An asparagine at the end of a helix marked the middle of the binding site on the target, a DUF4258 domain-containing protein from Bacillaceae. The binder was a nanobody, and each candidate was compared with its parent, the best design up to that point. All structures and binding effects described here were computed, not measured.

Target sequence: MKERERGRLRNDHMKAYWEKEMEAIREVVLSGENILSSHIINQMNKRNISVQEVAATLLNGKIVEGYDIGDYSGYRNPNIFRTVVCELRENYYVIVGLALSYSGSTIKIENFNTVYSRNNFTKKIQCLISY

Starting nanobody: QVQLVESGGGLVQPGRSLRLSCAASGYPVENYIMAWYRQAPGKQRELVASIFLDGSTKYADSVKGRFTISRDNGKNTVYLQMNSLKPEDTAVYYCNVRNQDYWGQGTQVTVSS

The two are predicted to dock like this:
């Protein structure tokens, strides 16, 4: 099974669970907890993405892609992965890749794997939001 | 969670205007990308207008130039000004924070002679 097809099948199967994860992510943002490392801040500066844009993406976006530990043979991240997308203004999208972990029912943001933006509706954005 | 209540719908003749209101509580509307949606009988719910955090707006092609979304942060309220109404604008109108799965009752707009 192709990586995207397997991810799509799991995404459909886990949609309700992703909404709970998205709620938890929003709670972290609203708490004011510092969740950004110096490494991801440096990538954001190179890509002209502000802390405010990342916070807005997590507060207003939705999870569109996700992988769990062992979802496919190539996945080696010790945490679960989620892609959050938000159209912050017309034809401007911010994409945030997050590593999450669970401690009981508590969800923690462990890392920001990637932060990037896209102008205009591209094939990449279409693939992310069509699932 | 943001609590949202729609109002201002009604029965109007073609060519007339209505202003819909969406009163929010719980969280300040300026922190959220707010949107109006509509759903006609037998059709899918569609995005009508959005207002982004920086105040910029986006409209469905079918309403551009006729509808205006706006926000009053002091009243914690979002509006949809609907001008030059057409029968095809008949629908239940909903406001929501974009990308949330909660929907209230909405407000009915009926455009008929």
């Amino acid at each position: 099974m192709k990586e995207r097809e397997r991810g799509r099948l799991r995404n459909d199967h886990m949609k309700a669970y992703w909404e709970k994860e998205m709620e938890a992510i929003r709670e972290v943002v609203l708490s004011g907890e510092n969740i950004l490392s110096s490494h991801i801040i440096n990538q954001m500066n190179k890509r002209n993405i502000s802390v405010q844009e990342v916070a807005a993406t997590l507060l207003n976006g939705k999870i569109v892609e996700g992988y769990d530990i062992g979802d496919y043979s190539g996945y080696r991240n010790p945490n679960i992965f989620r892609t959050v997308v938000c159209e912050l203004r017309e034809n401007y999208y911010v994409i945030v890749g997050l590593a999450l972990s669970y401690s009981g029912s508590t969800i923690k943001i462990e890392n920001f794997n990637t932060v990037y933006s896209r102008n205009n509706f591209t094939k990449k954005i279409q693939c992310l939001i069509s699932y | 969670q943001v609590q949202l209540v729609e109002s201002g719908g009604g029965l109007v003749q073609p060519g007339r205007s209505l202003r819909l209101s969406c009163a929010a509580s719980g969280y300040p509307v300026e922190n959220y990308i707010m949107a109006w949606y509509r759903q006609a009988p037998g059709k899918q719910r569609e995005l009508v207008a959005s207002i982004f955090l920086d105040g910029s707006t986006k409209y469905a092609d079918s309403v551009k130039g006729r509808f205006t979304i706006s926000r009053d942060n002091g009243k914690n309220t979002v509006y949809l000004q609907m001008n030059s109404l057409k029968p095809e604008d008949t629908a239940v109108y909903y406001c929501n924070v974009r990308n949330q799965d909660y929907w209230g009752q909405g407000t009915q707009v009926t455009v008929s002679s």

Numbering runs sequentially along each chain, not by an antibody scheme. In the starting model, that asparagine, the target's N60, was hydrogen-bonded to the backbone of N31 and I33 in the nanobody's first binding loop, CDR1. CDR2 lay against the target's E87 to E90, a strand and the start of a loop, while N99 in CDR3 met the target's N60, G61 and K62.

## Candidate 1

F52Y and L53Y placed tyrosines in CDR2, where F52 had rested on target residues E87 to E90 and L53 on the target's A56. By the model's reckoning, the variant bound about as well as the parent, which was retained. Both tyrosines kept those contacts. Y53 added a backbone hydrogen bond with the target's L88 and the binder's D54 met the target's R89, but the binder's K58 lost its salt bridge to the target's E87. Gains and losses may have cancelled.

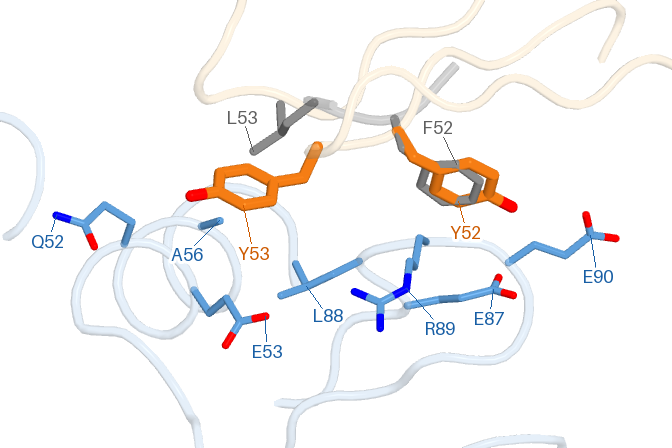
F52Y and L53Y near target A56 and E87 to E90, with old side chains gray, new ones orange and target residues blue. Dashes in these pictures mark polar contacts in a single prediction; the discussion ignores those that don't recur across predictions.

## Candidate 2

Y27Q replaced a CDR1 tyrosine with no steady contact, and K58R a CDR2 lysine that paired with the target's E87 and touched its E90. The changes appeared to boost predicted binding, and both were carried forward. Q27 settled against the target's L30. R58 kept the salt bridge, although it and the binder's F52 left the target's E90. Arginine's broad charged group suits a carboxylate, but either change could have supplied the gain.

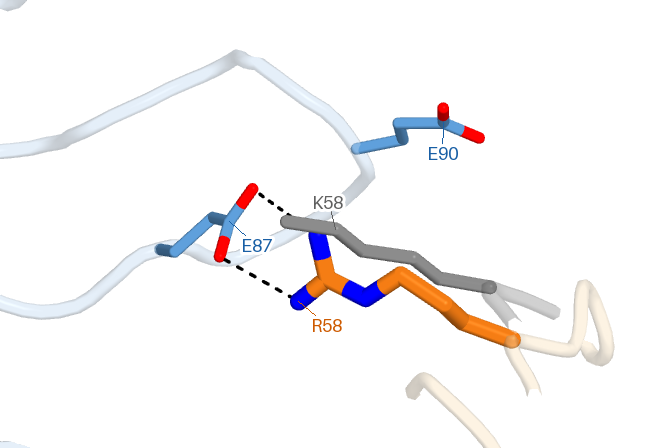
K58R beside target E87 and E90.

## Candidate 3

L53I and D54V altered CDR2, where L53 now only grazed the target's A56 and L88, and D54 its R89. With these introduced, predicted affinity fell sharply. The model could not place the binder reliably. Such faint contacts hardly explained the loss, though adjacent β-branched residues may have strained the loop.

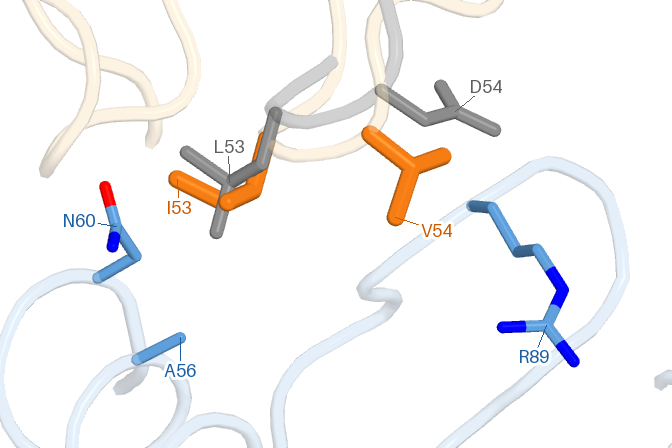
L53I and D54V near target A56, N60 and R89.

## Candidate 4

D101N and Y102K changed CDR3, where D101 brushed the target's E19 and Y102 had no lasting partner. The computed interface was likely better than the parent's, and this candidate became the new parent. The contacts offered no explanation, since N101 still only brushed the target's E19 and K102 remained free. Removing a negative charge and adding a positive one may have suited the acidic helix carrying the target's E19, E23 and E27.

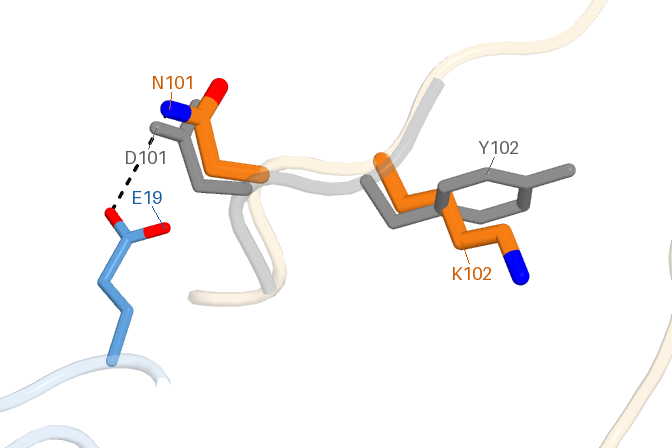
D101N and Y102K with target E19.

## Candidate 5

Y32I and F52G removed two aromatic rings. Y32, in CDR1, lightly touched the target's L30, L59 and N60, while F52 covered its E87, L88 and R89. Engagement with the target was predicted to be severely impaired, and no dependable binding arrangement emerged. Glycine could not replace the packing of a phenyl ring, although losing the tyrosine may also have mattered.

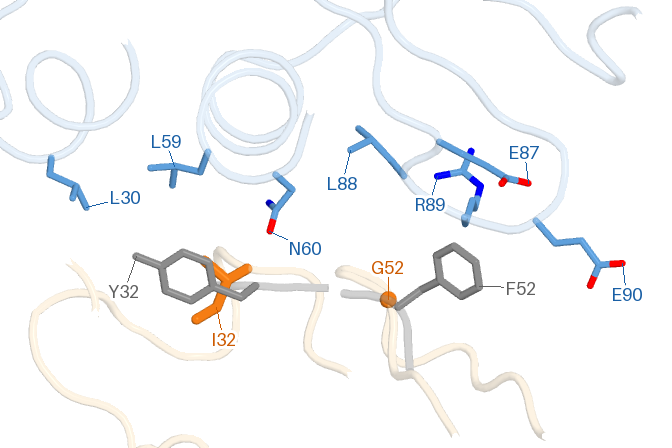
F52G and Y32I with target L30, L59, N60 and E87 to E90.

## Candidate 6

I33H and D54W came next. I33 lay against the target's N60 and L88, and D54 skimmed its R89. The model rated the variant a far weaker binder than the parent. H33 stayed on the target's N60 and bonded to the backbone of its E87, but left its L88. W54 spread over the target's E87 to E90, while the binder's F52 lost its packing there. The new contacts apparently made poor substitutes for those displaced.

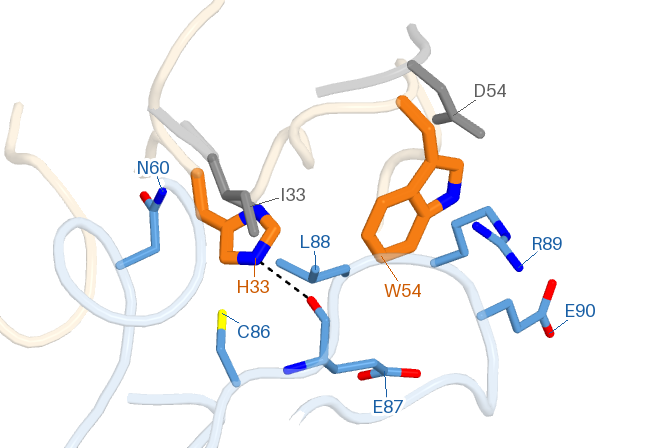
I33H and D54W with target N60 and C86 to E90.

## Candidate 7

Y32R and I33R put arginines into CDR1, replacing the tyrosine near the target's L30, L59 and N60 and the isoleucine on its N60 and L88. In the prediction, they appeared to compromise binding badly. The complex could not be modelled with confidence. Long, charged side chains were probably ill suited to this leucine-rich surface.

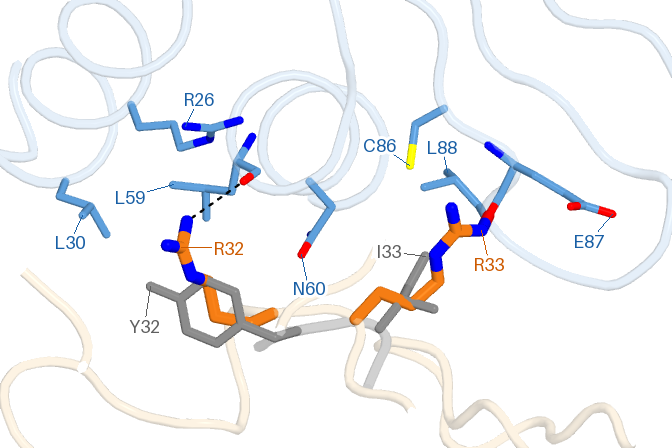
I33R and Y32R near target L30, L59, N60 and L88.

## Candidate 8

I33N and L53E made two hydrophobic positions polar. I33 sat on the target's N60 and L88, and L53 lay at the edge of its A56, N60 and L88. Modelled affinity dropped steeply, and the binder's placement became uncertain. Losing nonpolar cover around the target's L88 was a plausible cause.

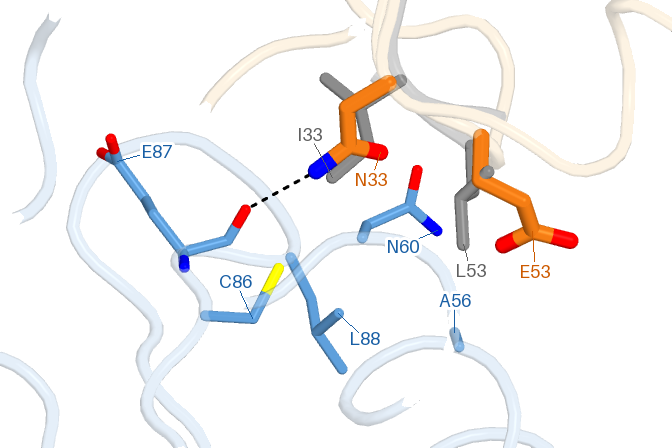
I33N and L53E near target A56, N60 and L88.

## Candidate 9

I33G and F52N replaced the side chains that shared the target's L88, one from CDR1 and one from CDR2. The predicted interface was likely much worse than the parent's. No trustworthy complex was obtained, probably because neither glycine nor asparagine could supply the missing hydrophobic bulk.

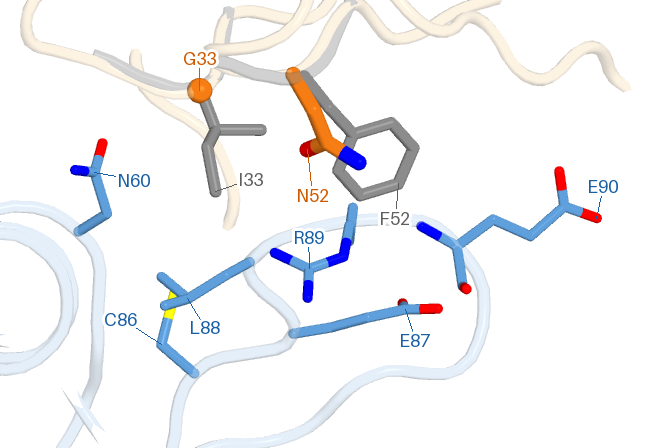
F52N and I33G, laid onto the parent's pose, with target N60 and C86 to E90.

## Candidate 10

Q27I changed the glutamine on the target's L30. N99W changed the CDR3 asparagine that bonded to the backbone of the target's N60 and lay along its G61 and K62. With both in place, engagement was expected to be greatly impaired. I27 found no steady partner. W99 shifted to the target's R26, N60 and L59 backbone, while the binder's I33 lost the target's L88 and its Q100 lost the target's R26. The large ring may have pushed its neighbors out of position.

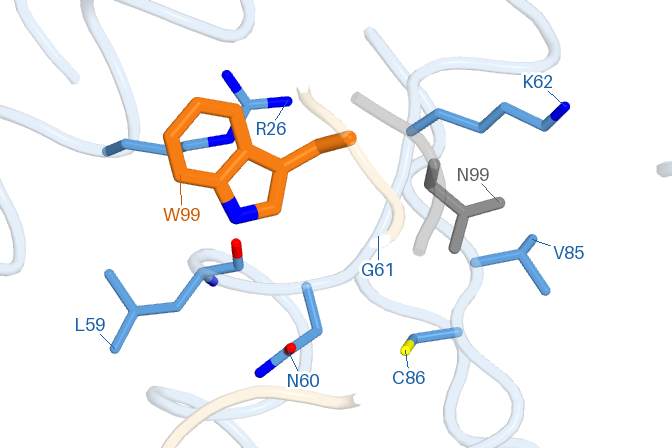
N99W among target R26 and L59 to K62.

## Candidate 11

Y32D put an acid in place of the ring beside the target's L30, L59 and N60, and R58Y replaced the arginine paired with its E87. By the model's estimate, the variant bound far more weakly than the parent. Its position on the target was unresolved. Tyrosine could not form the salt bridge, and aspartate was probably unwelcome beside leucines.

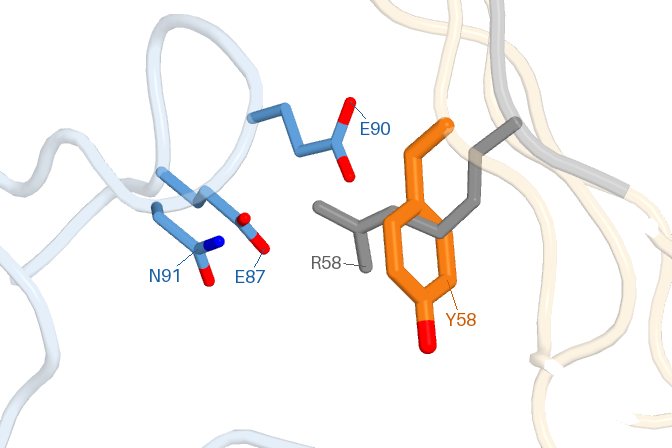
R58Y near target E87, E90 and N91.

## Candidate 12

D54Y and R98N changed two marginal contacts: D54 with the target's R89, and R98, in CDR3, now only loosely with its N60 and E87. The pair appeared to weaken computed binding. Y54 packed against the target's R89, and N98 only grazed its N60. Removing a positive charge near the target's E87 may have cost more than the ring gained.

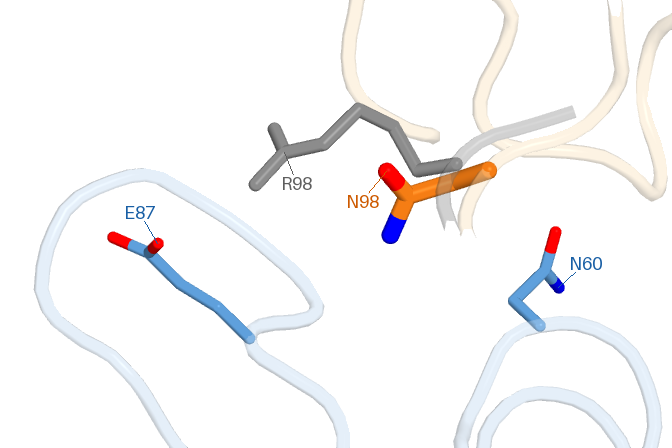
R98N near target N60 and E87.

## Candidate 13

N31L changed a CDR1 residue that held the target's N60 through its backbone, and Q100H a CDR3 residue resting on the target's R26. Predicted affinity rose, and this candidate became the parent. L31 kept the backbone bond, which needs no particular side chain. H100 stayed against the target's R26 and added hydrogen bonds to it and to the backbone of the target's L59, plausible for a ring that can both donate and accept. The binder's N101 also packed on the target's E19, and its K102 paired with the target's E23. A better seated CDR3 seemed the likeliest reason, though neither change was tested alone.

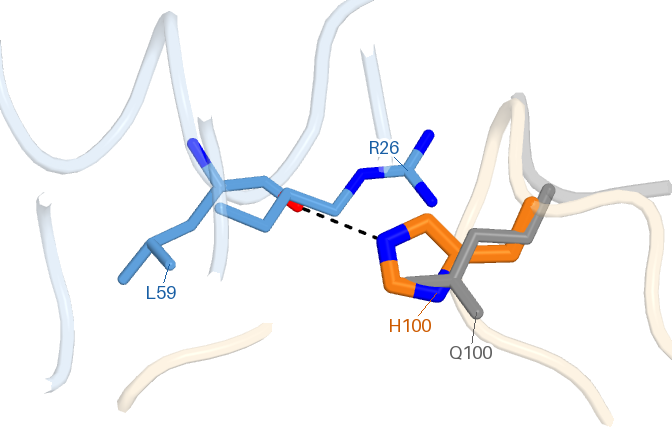
Q100H with target R26 and L59.

## Candidate 14

L31Y and I33F enlarged the two CDR1 residues whose backbone held the target's N60, with I33 also touching its L88. The modelled interface was likely worse than the parent's. The backbone bonds survived, Y31 reached the target's L30 and L59, and the binder's F52 regained the target's E90. F33, however, lost the target's L88, suggesting that shape mattered here as well as hydrophobicity.

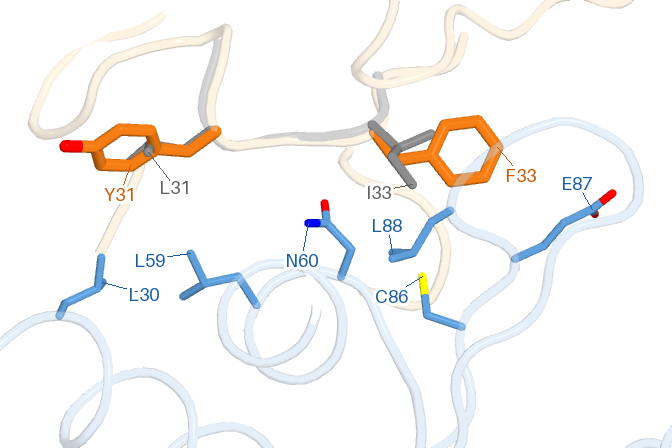
I33F and L31Y with target L30, L59, N60 and L88.

## Candidate 15

N99D and N101L replaced two CDR3 amides. N99 was bonded to the backbone of the target's N60, and N101 by now to its E19. Engagement was predicted to be impaired. D99 barely reached the target's N60 and K62, and L101 touched its E19 without a hydrogen bond. Neither side chain normally donates such a bond, a loss that probably outweighed a renewed salt bridge between the binder's R98 and the target's E87.

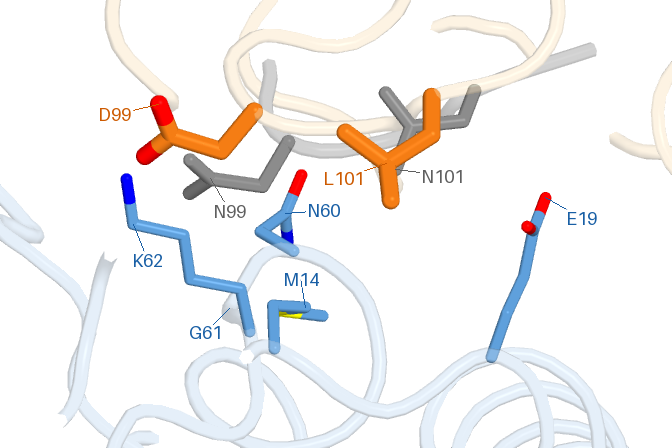
N99D and N101L with target E19 and N60 to K62.

## Candidate 16

Y32I and R58F replaced the tyrosine bordering the target's L30, L59 and N60 and the arginine bridging to its E87. The model judged the variant a much weaker binder than the parent. I32 only skimmed the target's N60, and F58 its E90. The binder's R98 paired with the target's E87 instead, but apparently could not make up for the two changes.

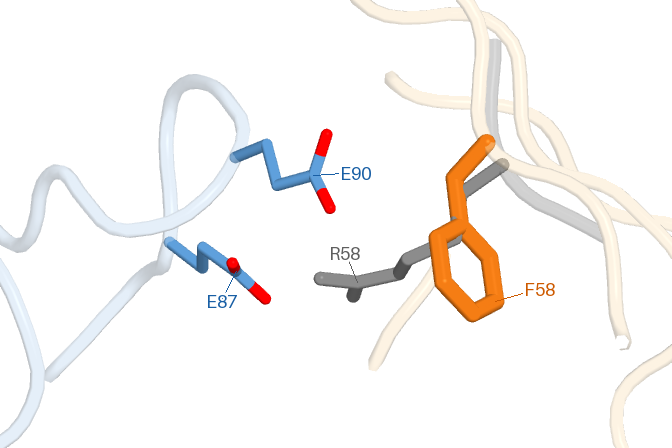
R58F beside target E87 and E90.

## Candidate 17

Y32T and R58K revisited the same tyrosine, near the target's leucines, and the same arginine, on the target's E87. They appeared to compromise predicted binding. T32 grazed only the target's N60, and K58 made no salt bridge, despite added packing by the binder's Q27, F52 and L53. Lysine had formed that bridge in the starting design, so it may simply have held the glutamate less reliably. The missing tyrosine could equally have been responsible.

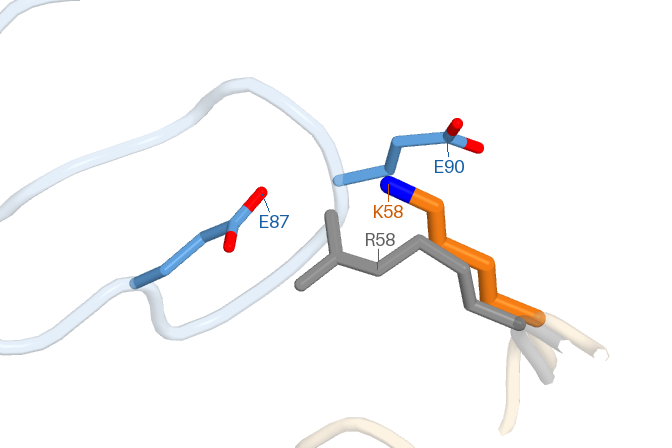
R58K beside target E87 and E90.

## Candidate 18

D54W enlarged the residue skirting the target's R89, and H100Q replaced the histidine bonded to its R26 and L59. Computed affinity fell heavily. W54 lay on the target's L88 and R89. Q100 still touched the target's R26 but made neither hydrogen bond, and the binder's N101 lost the target's E19. This fitted a role for histidine in organizing CDR3, although D54W had also appeared in another poor candidate.

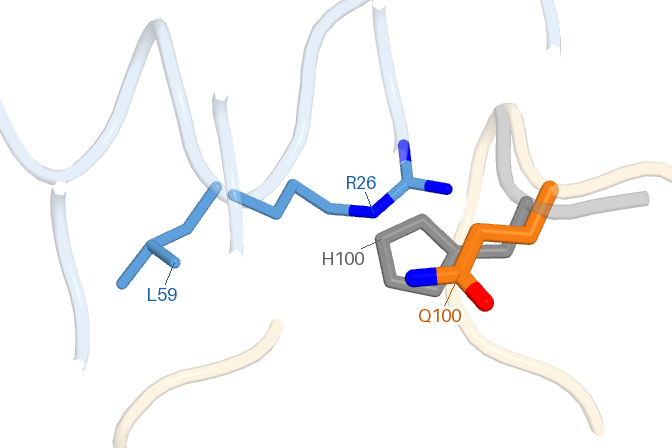
H100Q with target R26 and L59.

## What the predictions favored

The best design was candidate 13, which carried Y27Q, N31L, K58R, Q100H, D101N and Y102K. It was predicted to bind far better than the starting nanobody, with a confidently modelled interface.

Final nanobody: QVQLVESGGGLVQPGRSLRLSCAASGQPVELYIMAWYRQAPGKQRELVASIFLDGSTRYADSVKGRFTISRDNGKNTVYLQMNSLKPEDTAVYYCNVRNHNKWGQGTQVTVSS

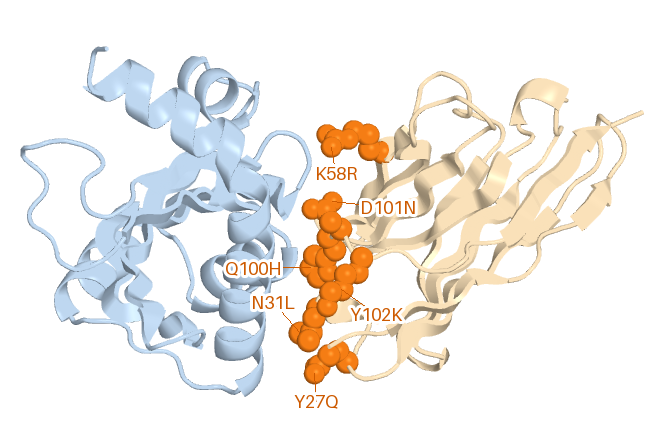
The final complex, with the target pale blue, the binder pale orange and side chains differing from the start as orange spheres.

Because changes came in pairs, preferences at single positions remained inferences. At the center, the predictions favored backbone bonds from binder positions 31 and 33 to the target's N60, with isoleucine at 33 and an aromatic ring at 52 covering the target's L88. On one flank they favored arginine at 58 facing the target's E87. On the other they favored a polar CDR3: asparagine at 99 for the target's N60 backbone, histidine at 100 for its R26 and L59, asparagine at 101 for its E19 and lysine at 102 for its E23. At the rim, the binder's Q27 rested on the target's L30 and its framework Q1 bonded to the target's E27.

The predictions argued against polar, tiny or bulkier replacements for the binder's I33, against shrinking its F52, and against losing the hydrogen-bond donors in CDR3. Every candidate that replaced the binder's Y32 or D54 also fared worse, faint as their contacts were. Large rings often found new contacts, but these did not improve predicted binding when the packing on the target's L88 or the CDR3 hydrogen bonds were lost.